Mutations in a minibinder against an SCP2 domain-containing protein

Target, a eukaryotic SCP2 domain-containing protein: MIETKTVLVVTAAFGGAFFGTLATHALAPAPALKASFVAAEKSEALFNAMTAAIKADGAKMVELGGGVFQFVVSDGGPNGKFILDLKNGNGAATYGEDPHADCTLTMAAADWVALADGRLKLMSALMHGKLKIKGNQMLALKLDGPILQAIRQQK

Starting minibinder, 94 residues: NEYDSQERYFRKLIKEDPAEFKKLFKLLLSMVEDVQKSIRKVERSKKLDEKELAQLEGFNEELSRYADILMRVYSDHFGGGNDELSRRYRRLRQ

Folding the sequences together gives this model.
């Protein structure tokens, strides 16, 4: 059966409702849209693991970190930016941006997962151009140790 | 091995985007400098933290290996070593 399918694109949508609307014609998502959903899911999983690590022992996390980390999941969609505050109180993970973050780490979702799984070293990501660091490089290097181990345990 | 693969990446990078190569080299040299400063702080502290020192020495070793590769690629591409990056590399590797 040869059938011309019409794809309707709706602009000005918010959040998950936008993606739910796109499913009305039962077309398989285009590869780019499917990759976007997978990247956003990975970004959310990373954020949830950070939140859980803070809940498990935020005081220890603050002792290990001593700084405010801005995370950017470059293909993570609208929730791909979040802050891990390991400087204040018992720590916190929140969505958004903080212009006063001590460092900013930018990487694609697949590479963040590889780092969190221990399949990718932070140094290797930096040297292969996968990771961009702005701000305090020493603080960023400290992630690839007990901090990432604590986050990894919550996956 | 991974360092041979990394050297091929750097040789491609310096040909295709020498400004980006130089940014990476400057970043790496800054990181070595910061690690060496941190080592001196830990060594001077009244309560020597041996775990922190071992971590910092590991970072220094790994970063220095990459700096050696970058310096070799840089020198092969641009020639002789009296420019700012070459001098900075030599100071940090003393």
């Amino acid at each position: 059966m040869i059938e011309t399918k019409t794809v309707l694109v709706v602009t000005a949508a918010f959040g998950g409702a936008f993606f739910g609307t796109l499913a009305t014609h039962a077309l398989a998502p285009a590869p780019a849209l499917k990759a976007s959903f997978v990247a956003a899911e990975k970004s959310e999983a990373l954020f949830n693991a950070m939140t859980a690590a803070i809940k498990a022992d935020g005081a220890k996390m603050v002792e290990l970190g001593g700084g405010v980390f801005q995370f950017v999941v470059s293909d993570g969609g609208p929730n791909g930016k979040f802050i891990l505050d390991l400087k204040n109180g018992n720590g916190a993970a929140t969505y958004g941006e903080d212009p006063h973050a001590d460092c900013t780490l930018t990487m694609a979702a697949a590479d963040w997962v590889a780092l969190a799984d221990g399949r990718l070293k932070l140094m290797s990501a930096l040297m292969h151009g996968k990771l961009k660091i702005k701000g305090n490089q020493m603080l960023a290097l400290k992630l690839d140790g007990p901090i990432l181990q604590a986050i990894r345990q919550q996956k | 091995n991974e360092y041979d693969s990394q050297e091929r990446y750097f040789r491609k990078l310096i040909k295709e985007d020498p400004a980006e190569f130089k940014k990476l080299f400057k970043l790496l040299l800054s990181m070595v400098e910061d690690v060496q400063k941190s080592i001196r702080k830990v060594e001077r502290s009244k309560k020597l933290d041996e775990k922190e020192l071992a971590q910092l020495e590991g970072f220094n070793e790994e970063l220095s290996r990459y700096a050696d590769i970058l310096m070799r690629v840089y020198s092969d591409h641009f020639g002789g070593g009296n420019d700012e990056l070459s001098r900075r590399y030599r100071r940090l590797r003393q």

The site was a mostly helical patch of the target, where hydrophobic Met123, Leu126, Met127, Met138 and Leu141 lay among polar residues such as His128, Lys132 and Gln137. Helix 1 of the binder met target Met127 and His128, helix 2 reached from Lys132 across to Met138, and helix 3 covered Met123, Met127 and Leu141. All structures, and every gain, loss or lack of change described here, were computed rather than measured. Each mutant was built on and compared with the working design, meaning the best sequence up to that point.

Y66I, in helix 3, was predicted to be severely damaging. Tyr66 had rested against target Met123 and Met127, and with isoleucine the binder could not be placed reliably on the target. Methionines pack well against aromatic rings, and a short, branched side chain probably could not span the same surface. The starting sequence remained the working design.

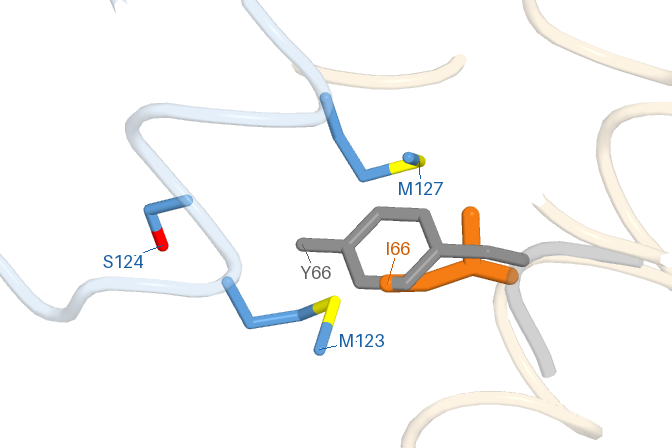
Y66I beside target Met123, Ser124 and Met127, with the old side chain in gray, the new one in orange and target residues in blue. In every panel, a dashed line is a polar contact in that particular model; some don't hold up in repeat predictions, and the text doesn't count them.

E62Y, also in helix 3, was predicted to be tolerated, with no clear gain. Tyrosine lay against target Met123 as the glutamate had. Elsewhere, binder Leu24 and Ser38 picked up contacts, while Gln6 traded target Met127 for Ser124 and Glu20 lost its salt bridge to target Lys132. These shifts may have cancelled out, and the mutation was not kept.

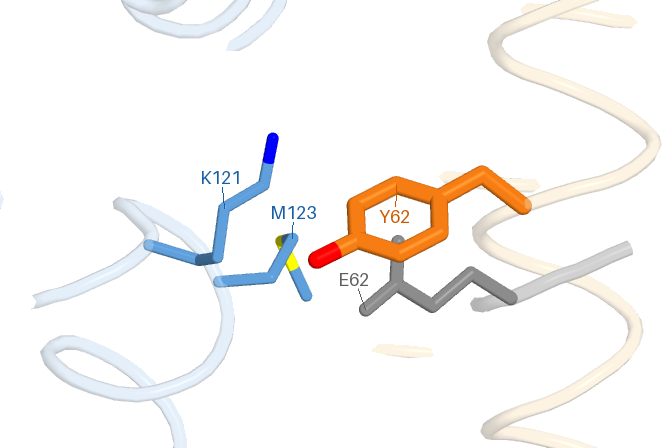
E62Y with target Lys121 and Met123.

F59W, a turn earlier in the same helix, gave a large predicted gain. Phe59 had reached only Leu141 of the target, whereas tryptophan also covered Met138 and Lys142. Binder Leu24 gained contact with target Leu126, and Asp34 formed a hydrogen bond to target Gln137. The broader indole ring plausibly buried more nonpolar surface, including the hydrocarbon stretch of the lysine. This mutant became the working design.

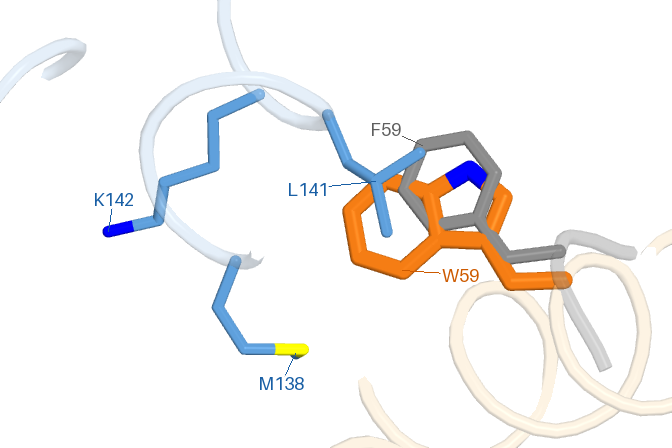
F59W with target Met138, Leu141 and Lys142.

E20A/W59H/L85I underperformed in silico. Ala20, in helix 2, could not form the salt bridge to target Lys132, and His59 kept target Leu141 but let go of Met138 and Lys142. Position 85, in helix 4, had no lasting contact with the target in either form. The smaller, more polar ring at 59 was a likely cause, although its effect could not be separated from the others. The mutant was set aside.

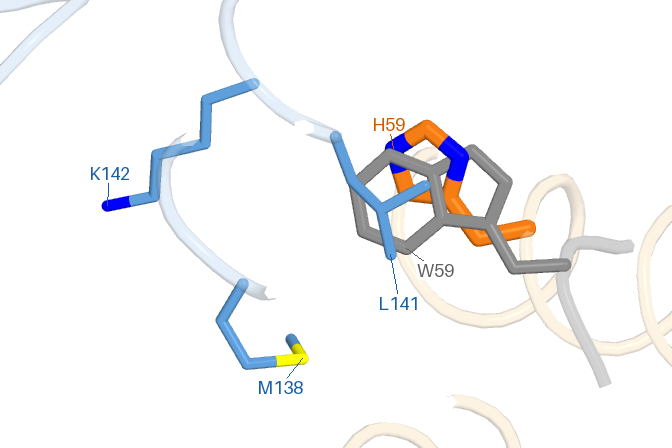
W59H next to target Met138, Leu141 and Lys142.

Q6L/E62Y/Y66R was far inferior by the score. No dependable model of the complex emerged, leaving only the old contacts to interpret. Leucine could not make the side-chain hydrogen bonds available to Gln6, in helix 1, which had bonded to target His128 and the Met127 backbone. Arginine put a charge where Tyr66 had lain on target Met123 and Met127. Since E62Y alone had been neutral, suspicion fell on the other two mutations, and none was retained.

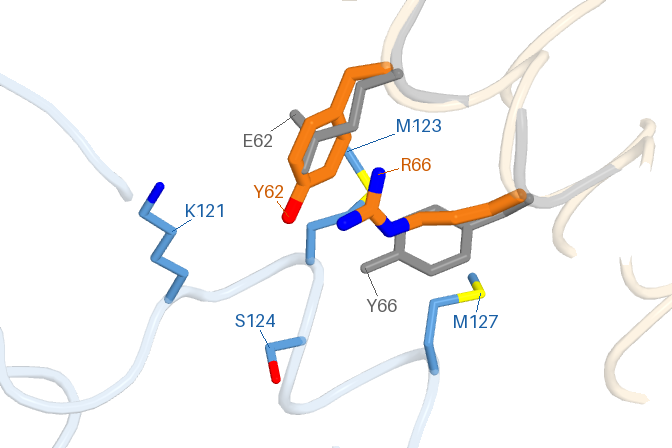
E62Y and Y66R near target Lys121, Met123 and Met127, with the mutant laid onto the earlier design's pose.

L28V, in helix 2, was predicted to be advantageous. Leucine and valine both sat against target Met127, and no contact changed elsewhere, so the contacts did not explain the gain. Val28 joined Trp59 in the working design.

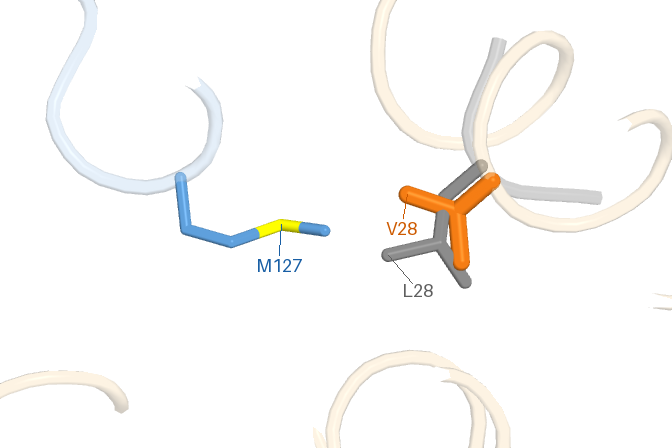
L28V beside target Met127.

E20W/L27F/Y66R produced a large predicted loss. Each new side chain kept its predecessor's target neighbors: Lys132 for Trp20, Leu126 and Gln137 for Phe27 in helix 2, and Met123 and Met127 for Arg66. However, a salt bridge had become simple packing, a charged group now faced the methionines, and binder Phe10 had lost target Met127. Touching the same residues was apparently not enough when the chemistry changed. The working design stayed as it was.

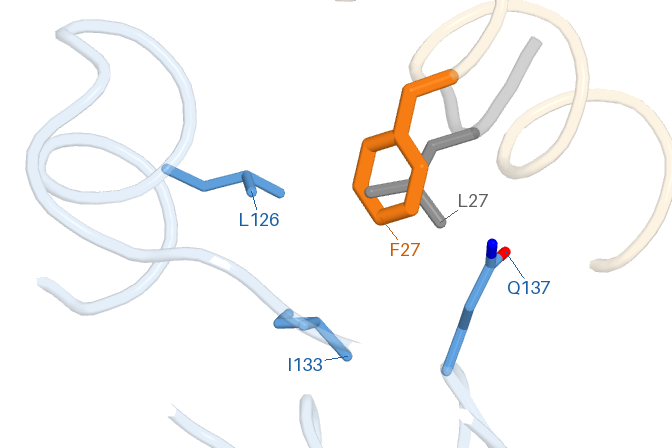
L27F with target Leu126, Ile133 and Gln137.

F10I/S30H/S38F was inferior by the score. In helix 1, Ile10 still met target Met127. In helix 2, His30 only grazed target Gln137, as serine had, and Phe38 made fuller contact with target Met138. Helix 1 gained hydrogen bonds through Glu2 and Ser5, but Gln6 and Tyr9 lost theirs to the target backbone, and Val28 parted from target Met127. The new contacts seemingly did not make up for those lost, and the mutant was dropped.

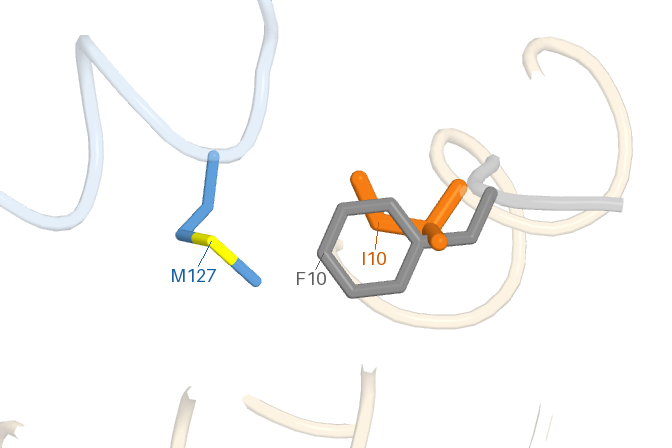
F10I beside target Met127.

Y3F, near the start of helix 1, was neutral in silico. Neither ring made a persistent contact with the target, which would explain why removing the hydroxyl mattered little. Tyr3 was kept.

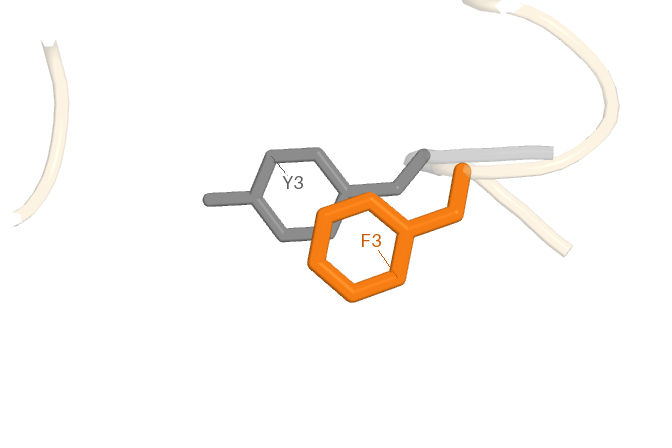
Y3F, with no target residue close enough to be drawn.

L27R/D34H/L63H was predicted to be highly damaging, and its position on the target could not be modelled with confidence. In helix 2, Leu27 had contacted target Leu126 and Gln137, while Asp34 had hydrogen-bonded to Gln137 and leaned on Met138. Leu63, in helix 3, had met target Met123. Burying charged or polar groups in place of leucines is usually costly and may have been so here, though no one mutation could be blamed. All three were discarded.

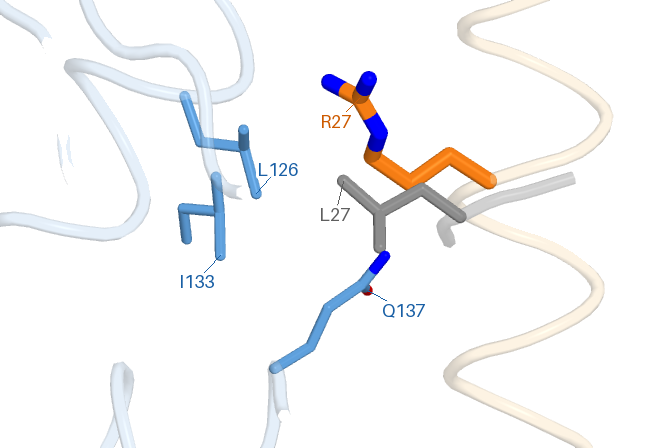
L27R with target Leu126, Ile133 and Gln137.

Y9D, in helix 1, brought a predicted loss. Tyr9 had packed against target His128 and hydrogen-bonded to its backbone, whereas aspartate scarcely reached that residue. The short, charged side chain presumably lacked both the length and the flat surface for this role, and tyrosine stayed.

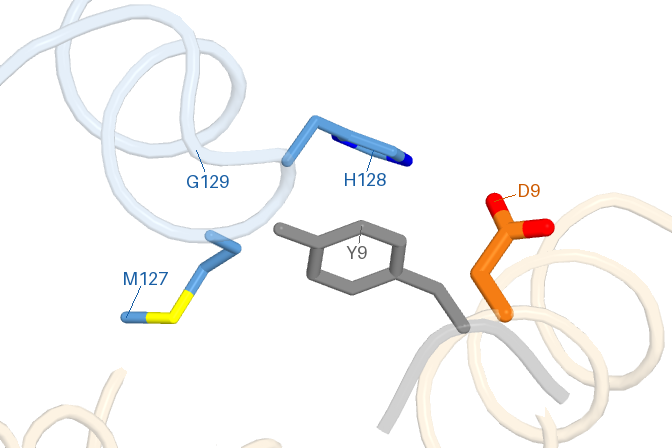
Y9D with target Met127, His128 and Gly129.

F10L/Q55L/L63A was level with the working design by the score. Leu10 and Ala63 kept only marginal contact with target Met127 and Met123, respectively, while Leu55, in helix 3, reached target Pro146 from a previously unengaged position. The hydrogen bonds of helix 1 also rearranged. Either the new contacts offset the weakened ones, or Phe10 and Leu63 contributed little to begin with. The mutations were not carried forward.

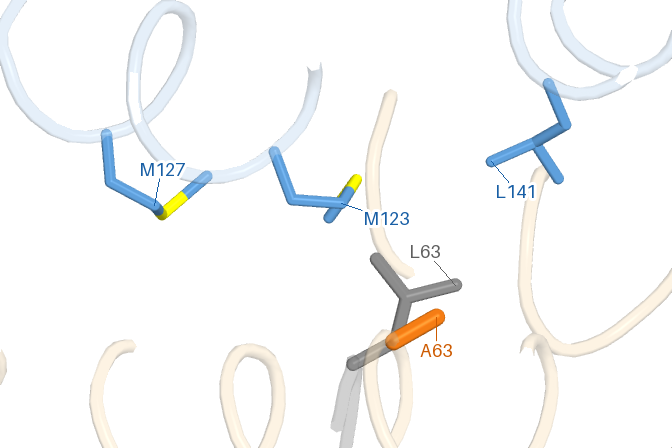
L63A with target Met123, Met127 and Leu141.

L27G/D34E/E62K underperformed by a wide margin in silico. Gly27 gave up target Leu126 and hardly reached Gln137, and nearby binder Met31 lost target Leu141. Glu34 stayed on target Met138 but lacked the hydrogen bond to Gln137. Glu62 had formed a salt bridge with target Lys121 in the working design, and lysine removed it while loosening contact with Met123. Lost packing, charge repulsion and glycine's tendency to destabilize helices could all have contributed. The mutant was not adopted.

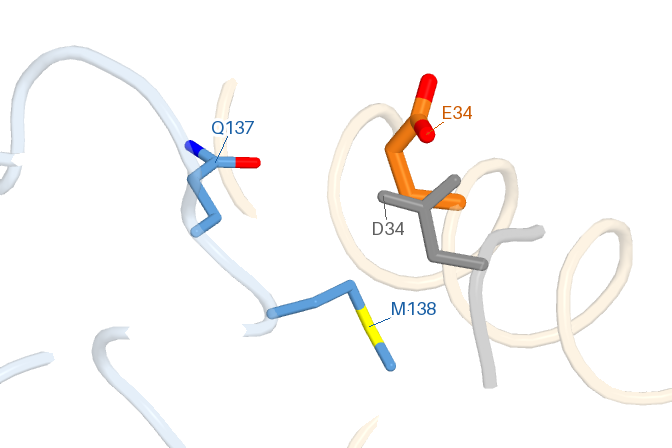
D34E beside target Gln137 and Met138.

Q6A/L24F/D34K outperformed the working design in silico. Phe24, in helix 2, covered target Leu126 and Met127, where leucine had met only Leu126. Lys34 preserved the hydrogen bond to target Gln137 and the contact with Met138, suggesting that this position did not need a negative charge. Ala6 lost glutamine's contacts with target Met127 but hydrogen-bonded to His128 through its own backbone, and binder Glu2 and Ser5 gained hydrogen bonds to target Ser124 and His128, respectively.

In exchange, binder Tyr9 lost its hydrogen bond to the target backbone, Leu27 left target Leu126, and Glu62 left target Met123. The added aromatic packing may have helped, as may a closer seating of helix 1 around the small alanine, but neither mutation was tested alone. All three entered the working design.

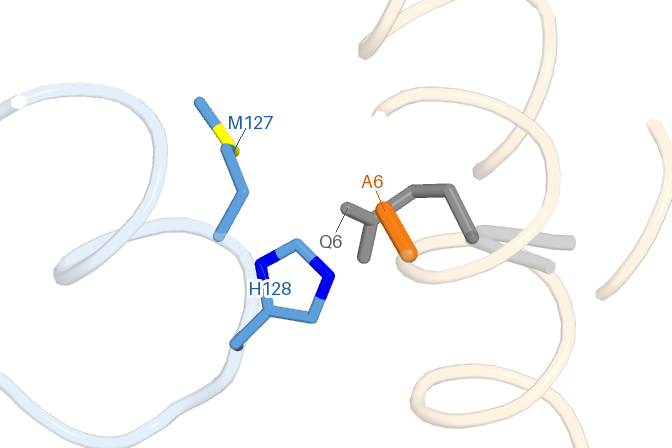
Q6A with target Met127 and His128.

A6I/Y9L/K34L was predicted to be damaging. Ile6 pressed against target Met127 and His128 in place of alanine's backbone hydrogen bond, and binder Ser5 lost its hold on His128. Tyr9 had by now spread across target Met127, His128 and Gly129, but leucine reached only His128. Leu34 merely brushed target Gln137 and Met138, and the salt bridge from binder Glu20 also disappeared. Added hydrophobicity seemed a poor substitute for these polar and aromatic contacts, and the mutant was rejected.

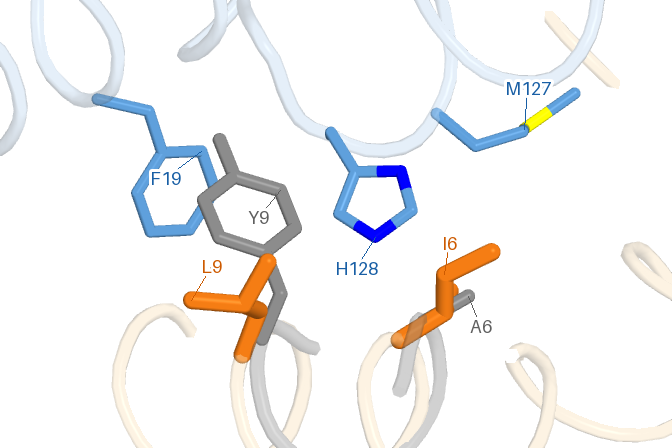
Y9L and A6I near target Phe19, Met127 and His128, with the old binder laid onto the new pose.

A6S/F24S/Y66Q gave a large predicted loss. Ser6 hydrogen-bonded to the backbone of target Met127, and binder Glu2 made additional contacts. Ser24, however, no longer engaged the target, Gln66 kept Met127 but lost Met123, and binder Tyr9 and Val28 both came away from Met127. Removing two aromatic rings from the hydrophobic patch was the likeliest explanation, and the working design was unchanged.

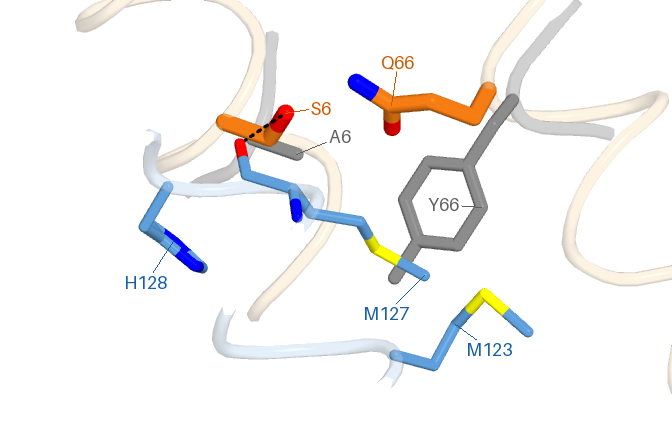
A6S and Y66Q with target Met123, Met127 and His128.

The best design overall carried Q6A/L24F/L28V/D34K/F59W. It was far superior to the starting sequence by the score, and its interface was predicted with confidence.

Final sequence: NEYDSAERYFRKLIKEDPAEFKKFFKLVLSMVEKVQKSIRKVERSKKLDEKELAQLEGWNEELSRYADILMRVYSDHFGGGNDELSRRYRRLRQ

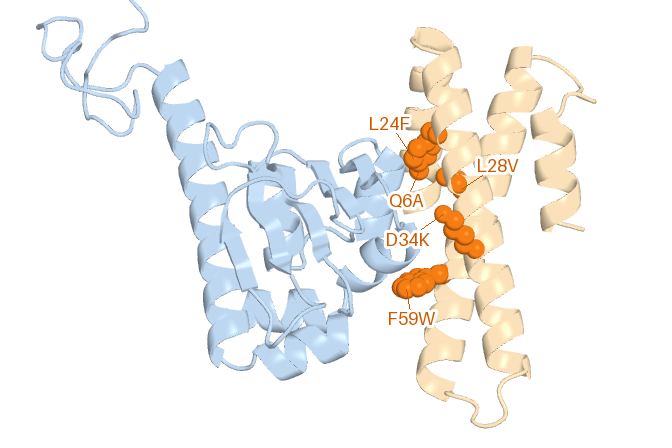
The whole final complex, with the target in pale blue, the binder in pale orange and side chains that differ from the start as orange spheres.

Against this target, the predictions favored aromatic side chains over the methionine-rich surface. The clearest cases, each supported by a single mutation, were Trp59 on target Met138, Leu141 and Lys142, Tyr66 on Met123 and Met127, and Tyr9 at His128. Phe24, on target Leu126 and Met127, fitted the pattern but was assessed only in combinations. Aliphatic Leu27, Val28, Met31 and Val35 lined the binder's helix 2, and larger was not always better there, since valine outscored leucine at 28.

Around that patch, the favored design had a small residue at 6, hydrogen bonds from helix 1 to target Ser124 and His128, a hydrogen-bonding side chain at 34 for target Gln137, and glutamates at 20 and 62 opposite target Lys132 and Lys121. These preferences were less certain, as they came mostly from combined mutations, and tyrosine was tolerated at 62. The predictions argued against replacing Tyr66 or Tyr9, shrinking the ring at 59, and combinations that put charged, small or polar residues in place of the hydrophobic side chains at 24 and 27.